Study guide: a nanobody against a plastocyanin-like domain-containing protein

The target is a plastocyanin-like domain-containing protein.

Target sequence: MSMRAFSPSNSTKNIVVSAASQRVNVVNRNSPVTVRIVNNGIATVWLNFGDATVTASLSTSLPIGPGVHEVLTLSPGQDGNLYIAAIAAAATGTIYFTPGEGL

Starting nanobody, numbered straight along the chain like the target: QVQLQESGGGLVQAGGSLRLSCAGSGRTSDNFADAWFRQAPGKEREFVSSIFLRSGSTVYRDSVKGRFTIARDNAANAVYLQMNSLKPEDTAVYYCAAFEFSRTAKYWGQGTQVTVSS

Modelled complex:
């Protein structure tokens, strides 16, 4: 278990979340990356992770509650790109993704 | 390859309790979250609860908050859903899901039936 605090390594990306799935390229990197996720909206946001074709769905994706911060380790695709897709039941605020290292 | 097996479903009277279990073989250190979804006949599958393994943070569907509790047993490599104060509208097949960060893999169990009679 790592004892290091989260250290950002790249600029923060975001999605203005709606009822349609949207995605963003978070980072290009050839190894697992830690991503700090901040849901700055008023509603739950469902996330999926993958390549440039990734989509999010209320029936299959992972929720992040309003005002919640999470730090996850994620693997980029074979081309090194990591995309995150987001959707909510209705338009809400913005969810932010900051790539980095550590917790 | 991850194989998930749900257990603990059955028939219970309204107001009763059940504890669902989801055991997984082949899980790797890439597993970062577990979740429960459910699907009633003629309805789309819906989210019930999730837990993030590192932080321990939990999320619940509004209609189950205060009645259901998700918990993870890292030693047993299993996730549980304690369901209290069950209502007929909780009747569904309950699926566990494991989220692994490699290749955005989601792994699903085959489901366990929960039937709540009035």
């Amino acid at each position: 278990m790592s004892m290091r605090a989260f250290s950002p390594s790249n600029s923060t990306k975001n999605i203005v979340v709606s009822a349609a799935s949207q995605r963003v390229n978070v980072v290009n990197r050839n190894s697992p990356v830690t991503v700090r996720i901040v849901n700055n909206g008023i509603a739950t946001v469902w996330l999926n992770f993958g390549d440039a074709t990734v989509t999010a769905s209320l029936s299959t994706s992972l929720p992040i509650g309003p005002g919640v911060h999470e730090v996850l380790t994620l693997s980029p695709g074979q081309d090194g790109n990591l995309y995150i897709a987001a959707i909510a039941a209705a338009a809400t605020g913005t969810i932010y993704f900051t790539p980095g290292e550590g917790l | 390859q991850v194989q998930l097996q749900e257990s603990g479903g059955g028939l219970v009277q309204a107001g009763g309790s059940l504890r669902l279990s989801c055991a997984g073989s082949g899980r790797t250190s890439d597993n970062f979250a577990d979740a429960w979804f459910r699907q009633a006949p003629g309805k789309e599958r819906e989210f019930v609860s999730s837990i993030f393994l590192r932080s321990g943070s939990t999320v619940y569907r509004d209609s189950v908050k205060g009645r259901f509790t998700i918990a993870r047993d890292n030693a047993a490599n299993a996730v549980y859903l304690q369901m209290n104060s069950l209502k007929p509208e909780d009747t569904a097949v309950y699926y566990c899901a494991a989220f692994e960060f490699s290749r955005t893999a989601k792994y699903w169990g085959q489901g366990t039936q929960v039937t709540v009679s009035s």

Every structure and every binding outcome below is inferred by computation; nobody has measured any of them.

1. Q: Good or bad for binding: S57E, in CDR2 of the starting design, which is the first current lead? A: Neither good nor bad; predicted binding stays about the same, and the lead stands unchanged. In the lead, the binder's Ser57 hydrogen-bonds to the target's Glu70. The substituted Glu57 gives up that bond and rests against the target's Val68 instead. Two acidic side chains would be expected to repel each other, which may be why Glu57 does not keep Glu70 as a partner. The loss appears to cost little, so this one hydrogen bond is probably not decisive.

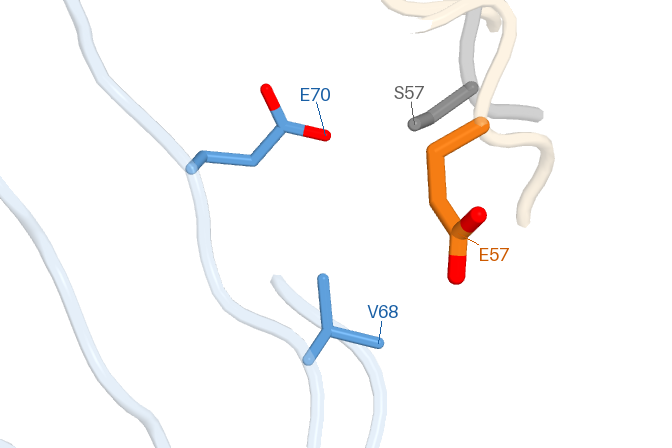
Close-up of S57E, with the old side chain in gray, the new one in orange and the target's Val68 and Glu70 in blue. Only one of the repeated predictions is pictured each time, with dashes for its possible hydrogen bonds; the text follows the consensus of the predictions, so the two can differ.

2. Q: Describe how the F99V variant, changed in CDR3, binds the target compared with the current lead. A: It is predicted to bind more tightly, and it becomes the current lead. The binder's Phe99 touches the target's Ser61 and Leu62, whereas Val99 makes no lasting contact in this model. The gains lie elsewhere: the binder's Asn31 now contacts the target's Thr73 and hydrogen-bonds to its backbone, and the binder's Arg54 hydrogen-bonds to Thr73. Against that, the binder's Phe32 loses Phe49, Leu62 and Leu72. One inference is that the smaller side chain lets the surrounding loops settle into a better arrangement.

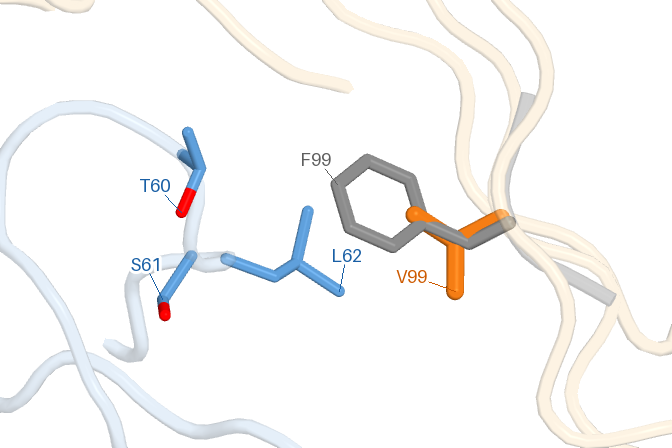
Close-up of F99V, with the target's Thr60, Ser61 and Leu62.

3. Q: F52K together with F101A, one in CDR2 and one in CDR3: keep or toss, binding-wise? A: Toss; predicted binding is far worse, and the current lead stays. In that lead, the binder's Phe52 lies against the target's Leu62, Ile64, Glu70 and Leu72, while its Phe101 covers Phe49, Leu62, Leu72 and Leu74. The variant's own pose is too uncertain to read new contacts from. A likely reason for the drop is that a charged Lys and a tiny Ala are poor substitutes for two aromatic rings on a largely hydrophobic surface. The design cannot say which substitution does more harm.

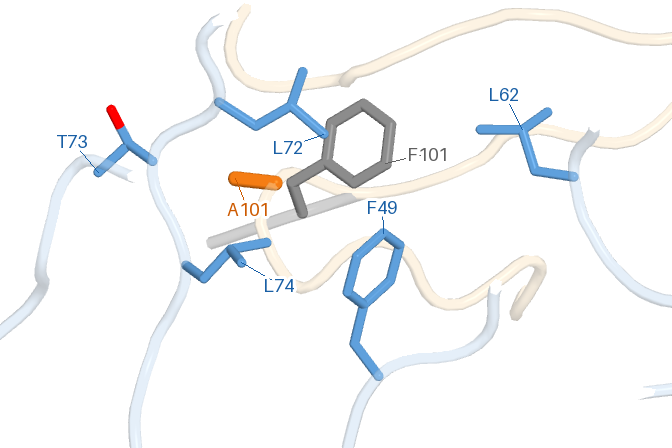
Close-up of F101A, laid onto the earlier design's pose, with the target's Phe49, Leu62, Leu72, Thr73 and Leu74.

4. Q: Does the variant with F52A and F101M, at the same two positions, outperform the current lead at binding? A: No, it is predicted to underperform by a large margin, and the lead is kept. Once more the aromatic rings of the binder's Phe52 and Phe101 are both removed from the target's hydrophobic patch, and once more the model gives no trustworthy placement for the replacements. Met101 is hydrophobic but not aromatic, and Ala52 is much smaller than Phe. The loss of aromatic surface may explain the result, though the two effects remain tangled.

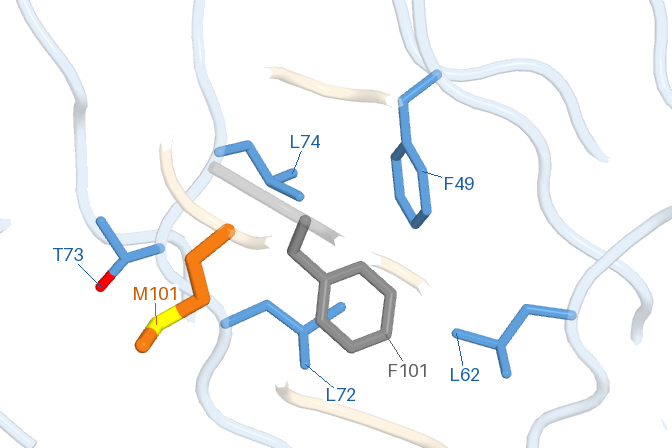
Close-up of F101M, with the target's Phe49, Leu62, Leu72, Thr73 and Leu74.

5. Q: Does S55R in CDR2, combined with S102L in CDR3, undermine what the current lead already does well against the target? A: No, it builds on it: predicted binding improves, and this design becomes the current lead. The binder's Ser55 makes one hydrogen bond to the target's Glu70. Arg55 instead contacts both His69 and Glu70, and hydrogen-bonds to the side chain and the backbone of His69. At 102, the backbone hydrogen bond to the target's Ser75 survives, the backbone pairing with Thr73 is lost, and the Leu side chain reaches Pro32. The binder's Phe37 also gains Leu62. A positive Arg beside an acidic Glu is a sensible match, but the pair was tested together, so neither substitution can claim the gain.

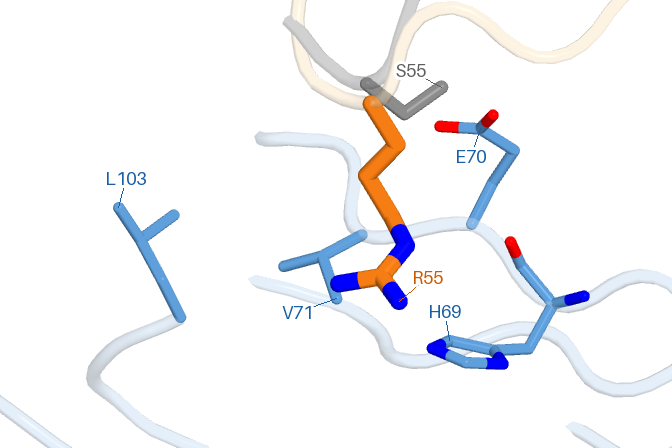
Close-up of S55R, with the target's His69, Glu70, Val71 and Leu103.

6. Q: Good or bad for binding: V99L with K106N, both in CDR3? A: Bad; predicted binding falls far below the current lead, which is retained. Before the change, the binder's Val99 touches the target's Leu62, and the side chain of its Lys106 hydrogen-bonds to the backbone of Thr60. The new side chains cannot be placed with any confidence. Asn is much shorter than Lys and may fail to reach Thr60, but Leu99 could equally be at fault, and this design does not separate them.

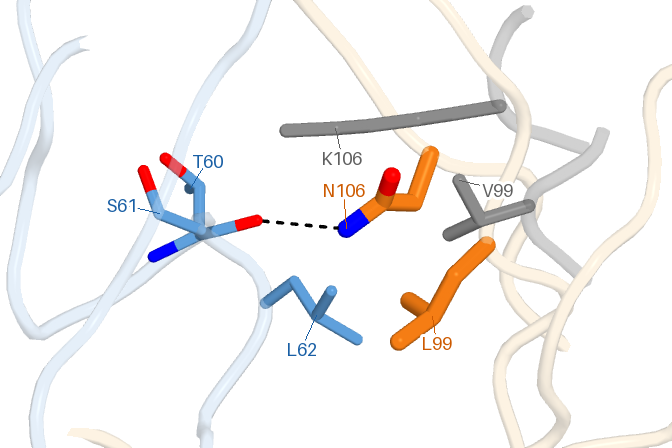
Close-up of K106N and V99L, with the target's Thr60, Ser61 and Leu62.

7. Q: Describe how the variant with A33Q in CDR1 and F101L in CDR3 binds the target compared with the current lead. A: It is predicted to bind far more weakly, so the lead does not change. The binder's Ala33 only grazes the target's Leu62; Gln33 makes fuller contact there and hydrogen-bonds to the backbone of Pro63. Leu101, however, keeps only Leu62 of the four residues that Phe101 covers, losing Phe49, Leu72 and Leu74. The binder's Phe37 also lets go of Thr60 and Leu62, and its Arg55 loses the backbone of His69. The smaller, non-aromatic Leu probably covers too little of the patch, although Gln33 may share the blame.

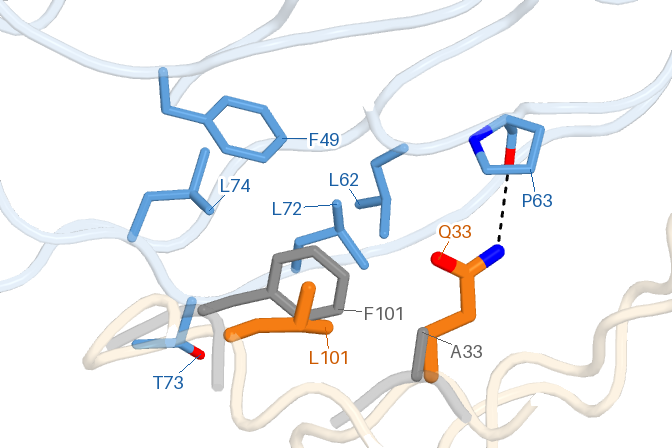
Close-up of F101L and A33Q, with the target's Phe49, Leu62, Pro63, Leu72, Thr73 and Leu74.

8. Q: K106Q, in CDR3: keep or toss, binding-wise? A: Keep; predicted binding improves, and the variant becomes the current lead. Like the binder's Lys106, Gln106 hydrogen-bonds through its side chain to the backbone of the target's Thr60. Around it, the binder's Arg45 gains a hydrogen bond to the backbone of Ser59, and its Arg55 forms a salt bridge with Glu70, while Phe37 loses Leu62. Gln is polar and long enough to hold the bond without carrying a charge. The improvement may come from the contacts gained nearby.

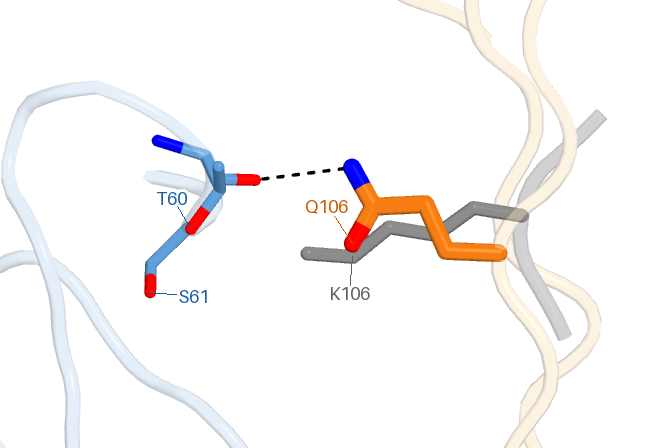
Close-up of K106Q, with the target's Thr60 and Ser61.

9. Q: Does the variant with S29T in CDR1 and E100D in CDR3 outperform the current lead at binding? A: No, the two are predicted to perform about alike, and the lead is left as it was. Neither the binder's Ser29 nor its Glu100 has a lasting contact with the target, and neither do Thr29 and Asp100. Both substitutions also preserve the chemical character of the side chain, one polar and one acidic. Little change is what one would expect from such mild swaps away from the contact surface.

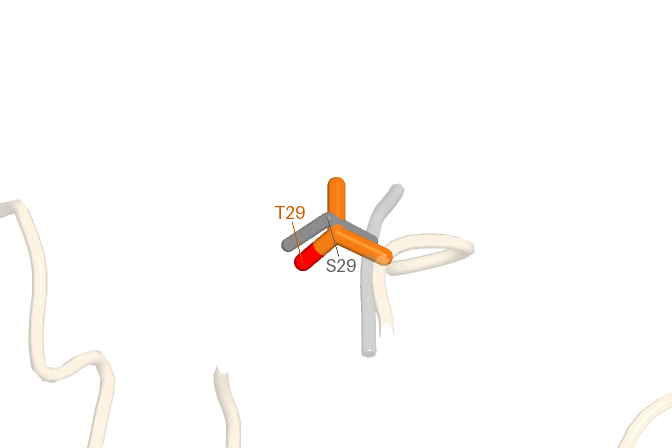
Close-up of S29T, where no target residue is close enough to be drawn.

10. Q: Does S57T, in CDR2, undermine what the current lead already does well against the target? A: No, it keeps pace; predicted binding is about the same, and the lead is not replaced. The binder's Ser57 hydrogen-bonds to the target's Glu70, and Thr57 does likewise. Both side chains carry a hydroxyl group, and Thr adds only a methyl, so the preserved contact is unsurprising. Together with S57E, this suggests that position 57 tolerates some variety.

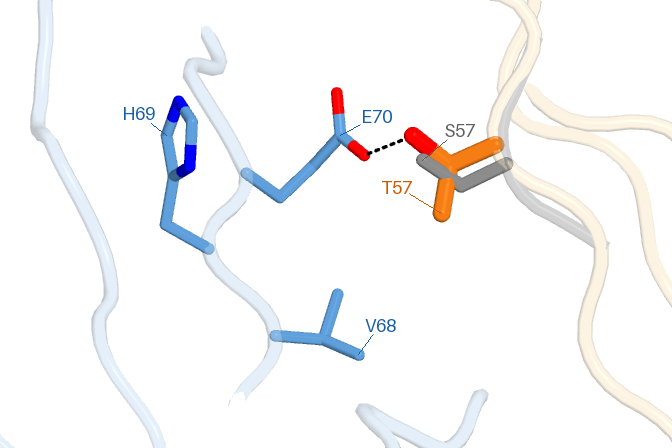
Close-up of S57T, with the target's Val68, His69 and Glu70.

11. Q: Good or bad for binding: V99M, in CDR3? A: Bad; predicted binding is far worse, and the current lead stays. The binder's Val99 rests on the target's Leu62, but Met99 has no lasting target contact. The salt bridge between the binder's Arg55 and the target's Glu70 disappears as well. Met is longer than Val, and the lead's arrangement may have little room for the extra length. Here the substitution stands alone, so the predicted loss belongs to it.

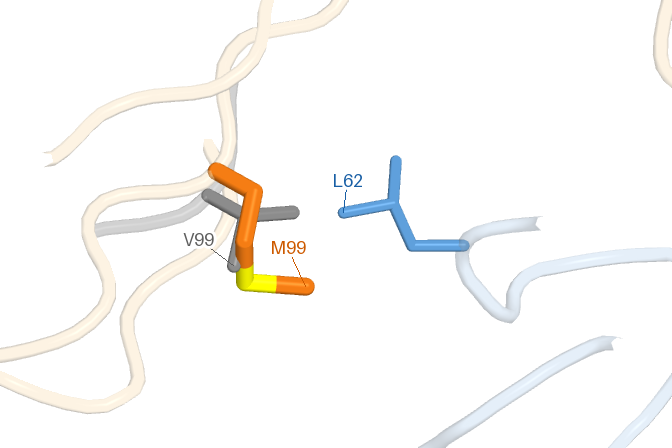
Close-up of V99M, with the target's Leu62.

12. Q: Describe how the S50E variant, changed in CDR2, binds the target compared with the current lead. A: It is predicted to bind far more weakly, and the lead is kept. The binder's Ser50 is small and makes only slight contact with the target's Leu62 and Pro63. Where Glu50 would go is not reliably modelled. A plausible reason for the drop is that a larger, negatively charged side chain is unwelcome beside two hydrophobic residues.

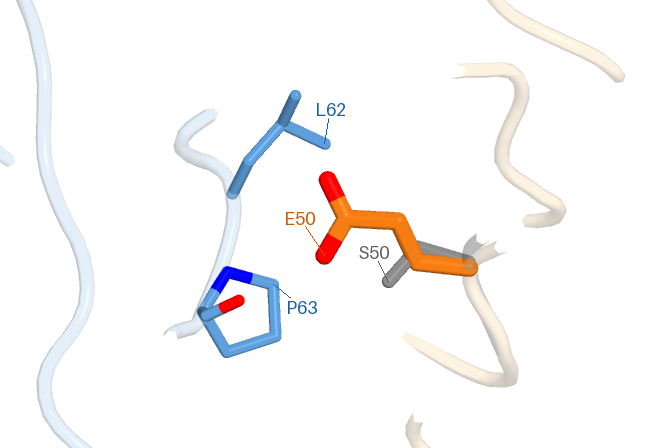
Close-up of S50E, laid onto the earlier design's pose, with the target's Leu62 and Pro63.

13. Q: R103L, in CDR3: keep or toss, binding-wise? A: Toss; predicted binding is far worse, and the current lead remains. Neither the binder's Arg103 nor Leu103 holds a lasting contact with the target, yet contacts vanish elsewhere. The binder's Arg45 loses the backbone of Ser59, its Arg55 loses the salt bridge with Glu70, and its Trp108 loses Thr60. Replacing a charged side chain with a hydrophobic one may disturb the binder itself, but the contacts do not show how.

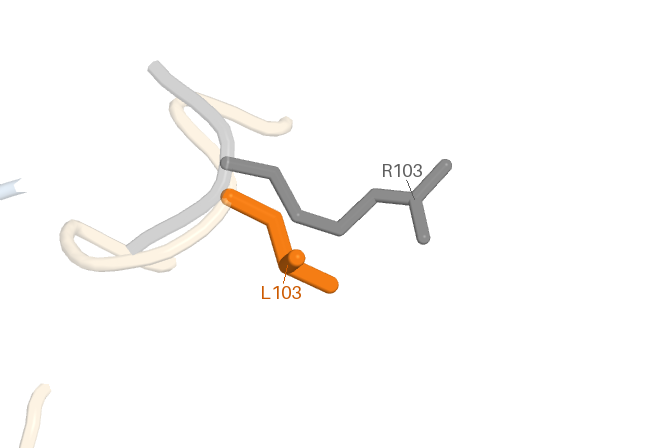
Close-up of R103L, where no target residue is close enough to be drawn.

14. Q: Does the A35H variant, changed in CDR1, outperform the current lead at binding? A: No, it is predicted to underperform badly, and the lead is unchanged. Both the binder's Ala35 and His35 touch the target's Leu62 only lightly. The binder's Arg54 gains contact with Val71 and a hydrogen bond to its backbone, but Phe37 loses Ser59 and Thr60, and Arg45 loses the backbone of Ser59. His is far bulkier than Ala and may push the neighboring framework out of place.

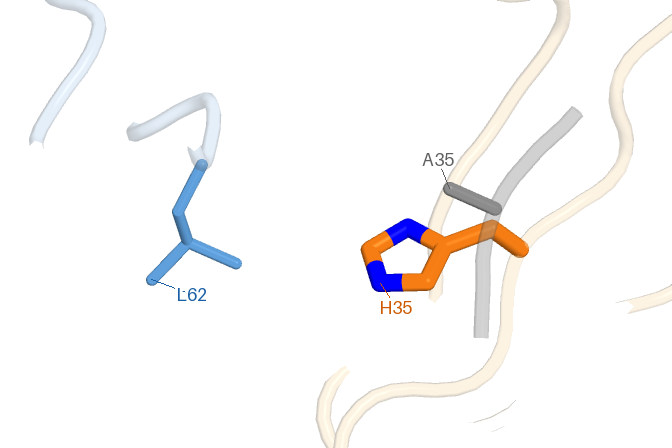
Close-up of A35H, with the target's Leu62.

15. Q: Does A33K in CDR1, joined with L102S in CDR3, undermine what the current lead already does well against the target? A: Yes, it undermines it: predicted binding is far worse, and the lead is retained. The binder's Ala33 lightly touches the target's Leu62. Its Leu102 sits against Pro32, and the backbone at 102 hydrogen-bonds to Ser75. No dependable pose shows what replaces these contacts. A charged Lys near Leu62 and the loss of a hydrophobic side chain near Pro32 could each hurt, and the design does not tell them apart.

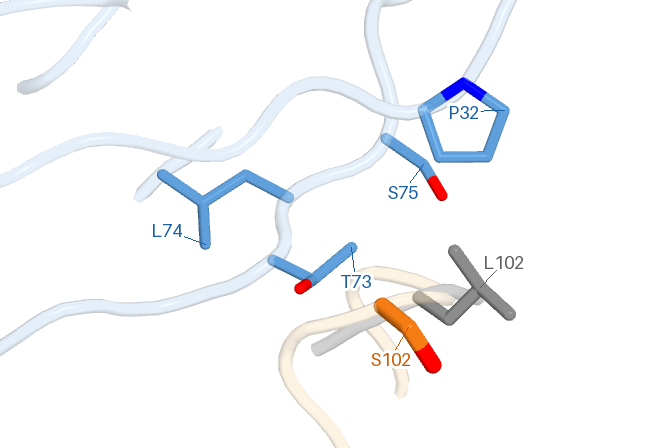
Close-up of L102S, with the target's Pro32, Thr73, Leu74 and Ser75.

16. Q: Good or bad for binding: F101W, in CDR3? A: Bad; predicted binding is far worse, and the current lead is not replaced. Trp101 touches the same four target residues as the binder's Phe101: Phe49, Leu62, Leu72 and Leu74. The binder's Phe37 even gains Leu62. The listed contacts therefore do not explain the drop. Trp is larger than Phe, so a tight fit is one possible reason.

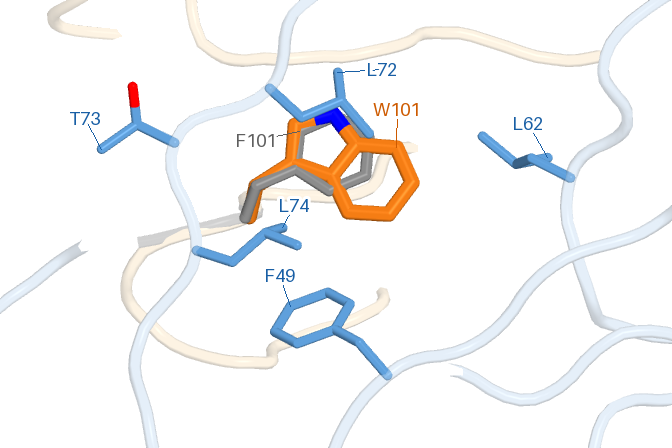
Close-up of F101W, with the target's Phe49, Leu62, Leu72, Thr73 and Leu74.

The best design overall is the one reached with K106Q. It carries F99V, S55R, S102L and K106Q, and is predicted to bind far better than the starting design.

Best design sequence: QVQLQESGGGLVQAGGSLRLSCAGSGRTSDNFADAWFRQAPGKEREFVSSIFLRRGSTVYRDSVKGRFTIARDNAANAVYLQMNSLKPEDTAVYYCAAVEFLRTAQYWGQGTQVTVSS

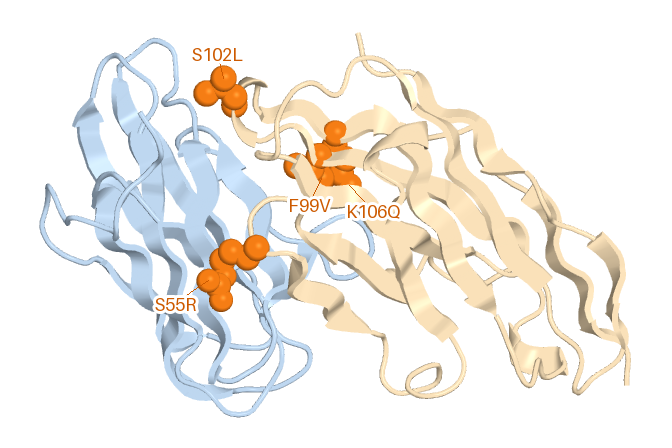
The whole final complex, with the target in pale blue, the binder in pale orange and the side chains that differ from the start as orange spheres.

Q: What does this target want from a binder? A: The predictions favor aromatic side chains over its hydrophobic patch of Phe49, Leu62, Ile64 and Leu72. Phe101 is the clearest case: Trp fails there alone, and Ala, Met and Leu fail in pairs. Phe52 looks important too, but Lys and Ala were tried there only alongside changes at 101. Position 99 favors the compact Val over Phe and Met, with Leu doubtful because it was tested in a pair.

Around the patch, polar partners help. Arg55 suits His69 and Glu70, and Leu102 suits Pro32, though their shared gain cannot be divided. Gln106 is favored over Lys for holding the backbone of Thr60; Asn is doubtful, having failed only in a pair. Position 57 accepts Ser, Thr or Glu about equally.

What to avoid is bulk or charge where the binder is small and close to Leu62: Glu at 50 and His at 35 are each predicted to be costly, while Gln and Lys at 33 are suspect but unproven. Arg103 also deserves to be left alone, a reminder that a residue without direct target contact can still matter.